Student: How does a nanobody grip a loop-rich site on a RidA family protein from Bacteroidota, where greasy side chains sit among acidic groups and exposed backbone?

The target is: MKKIYPESMPTPKGYYSPAIVHNGTVYVSGQLAINEKGEPQIGSIEDEVRQCMKNIETILKASGSSLHHILKVNVFIADISNWPKFNQVFAEIMGEHKPARIVVPCNQLNYGCGIEIDCIAATAE

The starting nanobody is: QVQLVETGGGLVQAGGSLRLSCAASGRTFRIIVMAWFRQAPGTEREFVALITEKGTTHYADSVKGRFVISRDNDKNMAYLQMNSLKSEDTAIYYCGAVVKDSGSRGRRGRRDLYWGQGTQVTVSS

The two are predicted to dock like this:
């Protein structure tokens, strides 16, 4: 079991690792629209999705993985009416790779964010 | 449509204090997050502080302990009390708000981001 802390991201202040790698599988913690300086990014839902997926990609690369190796995505959305915008941006980012996915409406997320995304991925090797 | 107006900026000596106000007005709206960002010449806009609808606050590390954000939900006001000001706090300060159900046409339940025009804060040595 290996805990992954990308150097280009701040160390989490909460009780979690950015990712765990075990037996060829990467488990990525939930990502909010927090930039590389650890600052919340107030923006549209599209902006939040792009930041969340940028963070996931950084973590996956540090884990010997990539967006193309994602197996499952869990999406938590504070307002389900934003599902179409989430889906459109997610599709743009993932391209031809369609992972298993769930989208769950939820109450207020941390920092007042509109979306939080985690994933499980395979390592490239 | 929501309008945001900042007041309270000005010139102050290092070590001094200022209090910024942000007034939100418009038709029926619900403000999820009110936030302050700042931008100095030649830099990107950076996060300063935010406060959620339920009163949870978050601060950039550079201002923590010196700045206090607060909010009056009945008046749709946010305040930024800035203490122990430093020359590096010199910037245009922008109020931002994430709003739901702005009452405009289009998709209901959208998260929309609004910005004020900004107010200059100048800290002299």

Tutor: It has to cover the greasy parts while giving any buried polar groups a partner. Every structure and outcome here is computed rather than measured in an assay. Numbering runs sequentially along each chain, with no antibody scheme. Each replacement is made in the binder, on the best design so far, the incumbent.

Student: In CDR3, G109 hydrogen-bonds through its backbone to target S81. Is the G109Y variant predicted to bind more strongly or more weakly?

Tutor: More strongly, so it becomes the incumbent. Y109 finds no steady partner, but binder I32 now meets target Q108, and the backbone of binder R111 bonds to target D79. Binder K100 loses its salt bridge to D79. Removing a flexible glycine may settle the loop differently.

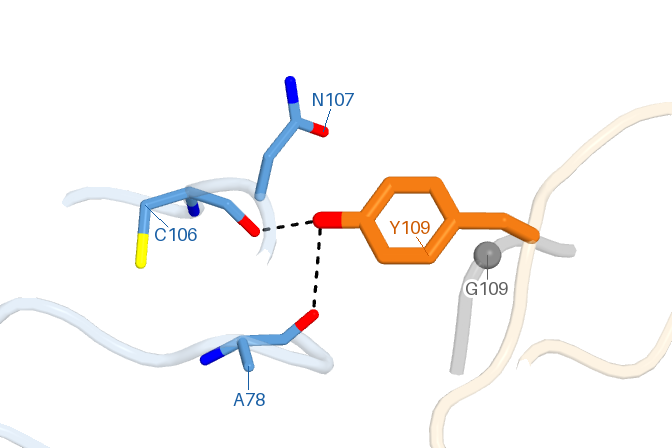
G109Y near target A78, C106 and N107, with the old binder laid onto the new pose (old side chain gray, new orange, target blue). Dashes in these pictures mark polar contacts in a single prediction; only those that persist from model to model count as bonds in the text.

Student: Binder I32 rests on target Q108, V98 on I42 and G112, and R110 grazes D79 and S81. How would you classify I32L/V98A/R110D?

Tutor: Strongly detrimental in the prediction, with no reliable pose. Alanine may leave a gap and aspartate may repel target D79, but their effects can't be separated.

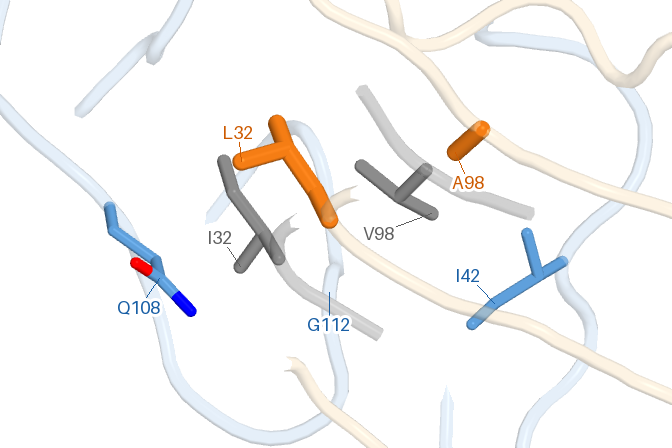
V98A and I32L, with target I42, Q108 and G112.

Student: T52, in CDR2, has no steady contact. How does T52Q rate?

Tutor: Beneficial for predicted binding, and it is kept. Q52 brushes target N110 and Y111, while binder F37 and L50 gain packing on target I42, and Y109 on N107. The longer side chain probably reaches a loop that threonine cannot.

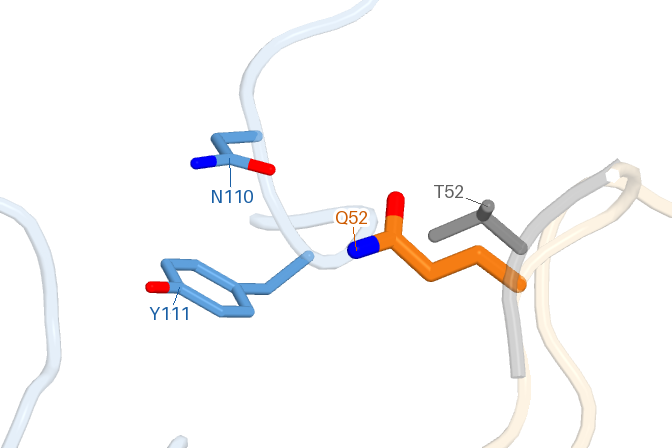
T52Q, with target N110 and Y111.

Student: Binder R108 lies against target I80, and R110 grazes D79. R111 forms a salt bridge with E48, bonds to D79 and the backbone of G43 and G112, and touches G114. Does R108L/R110A/R111L improve recognition?

Tutor: No, predicted recognition worsens greatly, and no dependable pose emerges. Leucine cannot reproduce R111's side-chain bonds, a likely cause, though three arginines go at once.

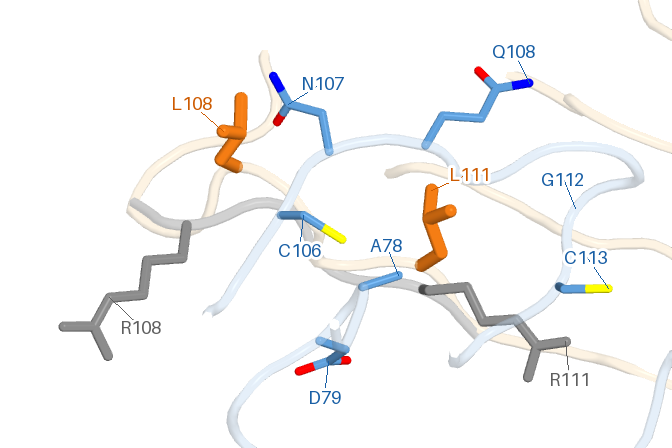
R111L and R108L, laid onto the earlier design's pose, with target A78, D79, C106, N107, Q108, G112 and C113.

Student: What is the verdict on R108Y/R110N/R111Q, at those same arginines?

Tutor: Heavily detrimental, as modelled. Y108 finds no partner and N110 only skims target D79. Q111 bonds to D79 and the backbone of G112 and C113, but the E48 salt bridge is gone, and packing on I42 thins. That suggests polarity without charge falls short here.

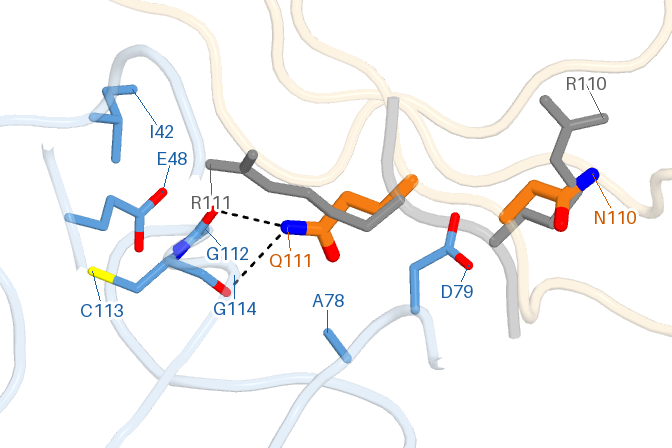
R111Q and R110N, with target I42, E48, A78, D79, G112, C113 and G114.

Student: Binder V33 lightly touches target I42, Y111 and G112, R108 rests on I80, and Y109 on N107. Is V33T/R108Y/Y109K stronger or weaker?

Tutor: Neither; it is predicted to bind about equally, so the incumbent stays. T33 packs against target Y111 and bonds to its backbone, while Y108 and K109 lack steady contacts. Gains and losses may cancel.

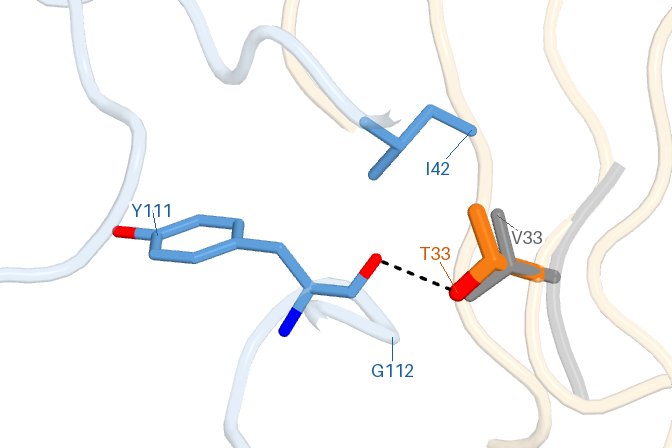
V33T, with target I42, Y111 and G112.

Student: Binder L50 and L113 both press on target I42, L113 also on G43, and R111 holds its polar network. How would you classify L50F/R111M/L113V?

Tutor: Severely detrimental in the prediction, without a trustworthy pose. Methionine has no charge for target E48, and both leucines change shape, so any of these could be responsible.

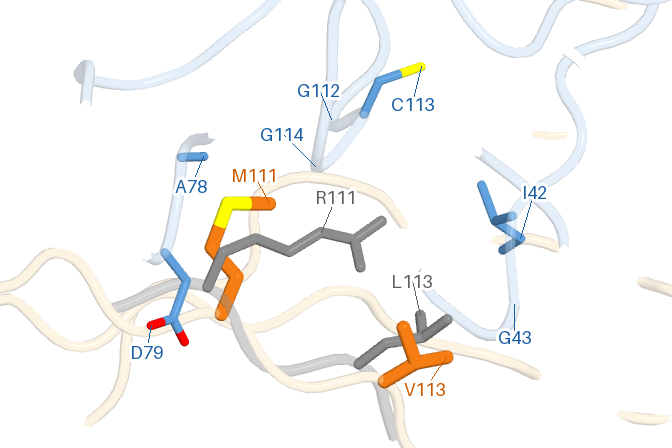
R111M and L113V, with target I42, G43, A78, D79, G112, C113 and G114.

Student: H58, in CDR2, leans on target Y111. How does H58Y rate?

Tutor: Neutral for predicted binding, and it isn't kept. Tyrosine makes the same contact, so either ring seems to serve.

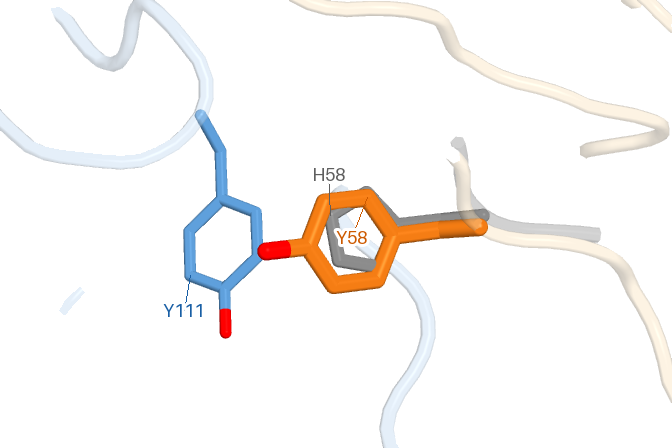
H58Y, with target Y111.

Student: Binder Y109 sits against target N107. Does Y109R improve recognition?

Tutor: No, predicted recognition is essentially unchanged, and tyrosine stays. R109 packs on target C106 and N107 and hydrogen-bonds to both. Such bonds may merely replace those made with water.

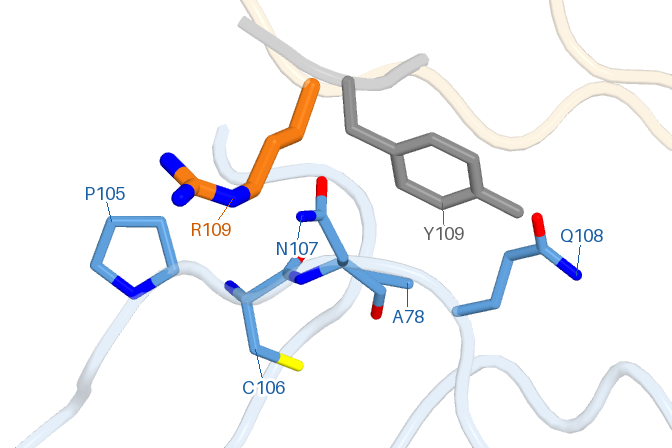
Y109R, with target A78, P105, C106, N107 and Q108.

Student: Binder R110 only grazes target D79. What is the verdict on R110L?

Tutor: Detrimental to predicted binding. Leucine grazes D79 too, but binder F37 loses target I42, and R111 loses its bond to G43. A positive charge near D79 may help position the loop, even with little direct contact.

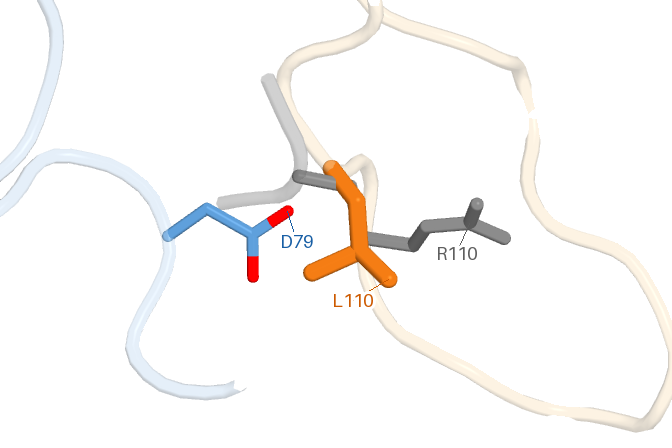
R110L, with target D79.

Student: Binder L50 packs against target I42. Is L50Y stronger or weaker?

Tutor: Far weaker, as predicted, with no credible pose. This replacement comes alone, so position 50 itself is sensitive. The bulky ring probably doesn't fit where leucine does.

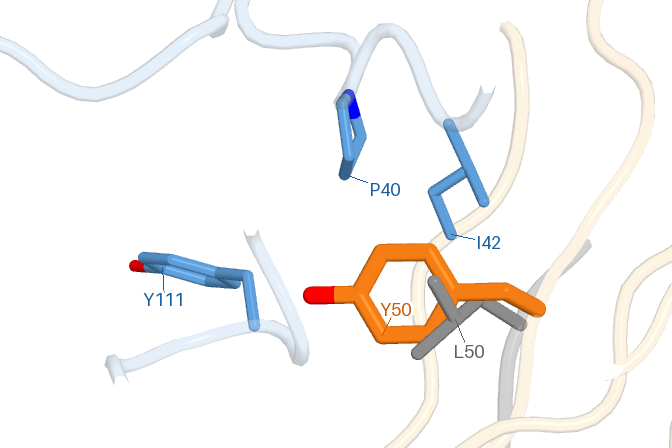
L50Y, with target P40, I42 and Y111.

Student: Binder V33 skims target I42, Y111 and G112, while L50 and L113 cover I42. How would you classify V33A/L50A/L113V?

Tutor: Strongly detrimental in the model. A33 no longer reaches I42, A50 and V113 hardly do, and binder R111 loses its bond to target G43. Shrinking all three probably leaves this hydrophobic patch poorly covered.

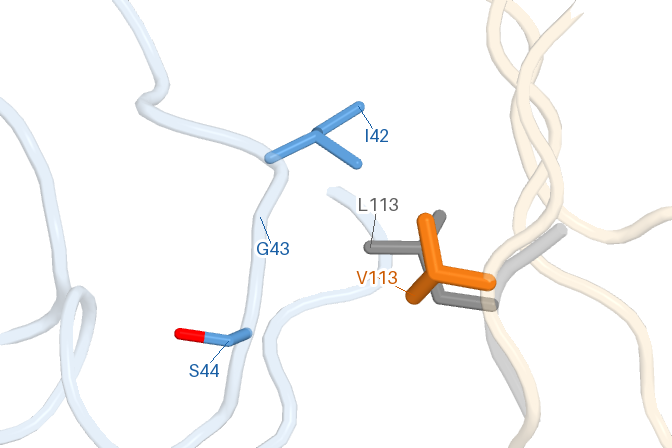
L113V, with target I42, G43 and S44.

Student: Binder F29, K100 and R107 have no steady contacts in the incumbent. How does F29S/K100L/R107G rate?

Tutor: Beneficial for predicted binding, and all three carry forward. L100 packs on target Q108, binder Y109 gains a hydrogen bond to N107, and R111 adds packing on C113. S29 and G107 make no steady contact. Leucine is a plausible contributor, though nothing isolates it.

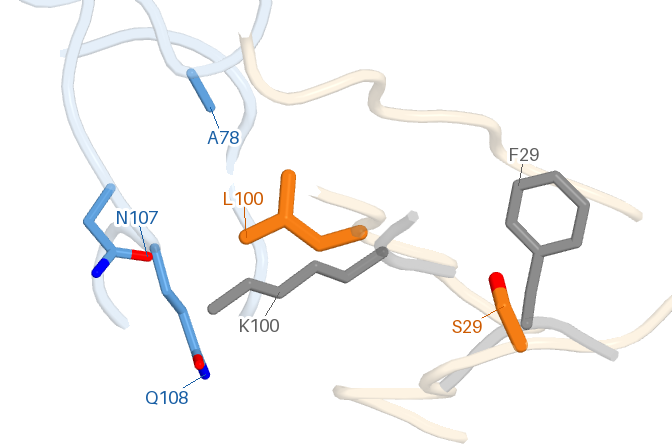
K100L and F29S, with target A78, N107 and Q108.

Student: Binder V33 still skims target I42, Y111 and G112, S102 has no steady partner, and R108 rests on I80. Does V33A/S102R/R108Y improve recognition?

Tutor: Yes, predicted recognition improves, making this the incumbent. Y108 spans target I80 and P105, and binder Q52 packs on Y111 and bonds to its backbone, though Y109 loses its hydrogen bond. A33 makes only light contact, and R102 nothing steady. The ring may suit that nonpolar patch, but R108Y and V33A both appeared in variants that weren't kept, so context seems to matter.

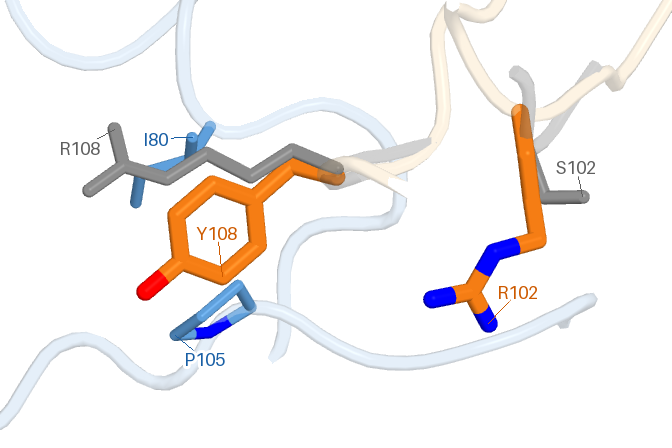
R108Y and S102R, with target I80 and P105.

Student: Binder H58 now touches both target P40 and Y111. What is the verdict on H58Y here?

Tutor: Neutral in the prediction, so histidine stays. Tyrosine covers the same residues and apparently adds nothing.

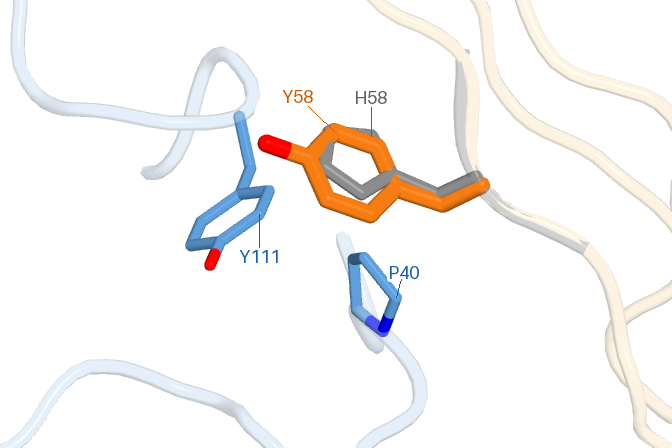
H58Y, with target P40 and Y111.

Student: Which design comes out best overall?

Tutor: The one carrying F29S/V33A/T52Q/K100L/S102R/R107G/R108Y/G109Y. It is predicted to bind far better than the start, with a confidently modelled interface.

Its sequence is: QVQLVETGGGLVQAGGSLRLSCAASGRTSRIIAMAWFRQAPGTEREFVALIQEKGTTHYADSVKGRFVISRDNDKNMAYLQMNSLKSEDTAIYYCGAVVLDRGSRGGYYRRDLYWGQGTQVTVSS

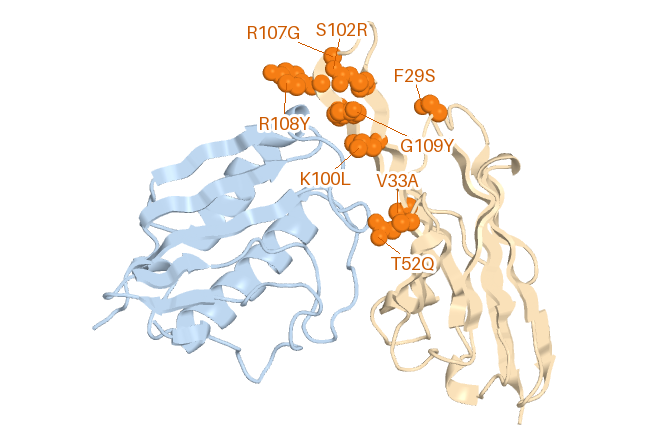
The whole final complex, with the target pale blue, the binder pale orange and side chains that differ from the start as orange spheres.

Student: So what does this target want from a binder?

Tutor: The predictions favor a hydrophobic cover for target I42, made of binder F37, L50 and L113, with F47 on neighboring E39 and P40. They favor arginine at binder 111, pairing with target E48 and the nearby backbone, and at 110, which finally forms a salt bridge with D79.

Around that core, they favor glutamine at binder 52 for target N110 and Y111, histidine or tyrosine at 58, and tyrosine or arginine at 109. Binder L100 and Y108 add packing, though each arrived with other replacements.

They argue against tyrosine at 50, leucine at 110, and shrinking the side chains around target I42 together. Every variant lacking binder R111 also fares far worse in the predictions, although that residue is never replaced alone.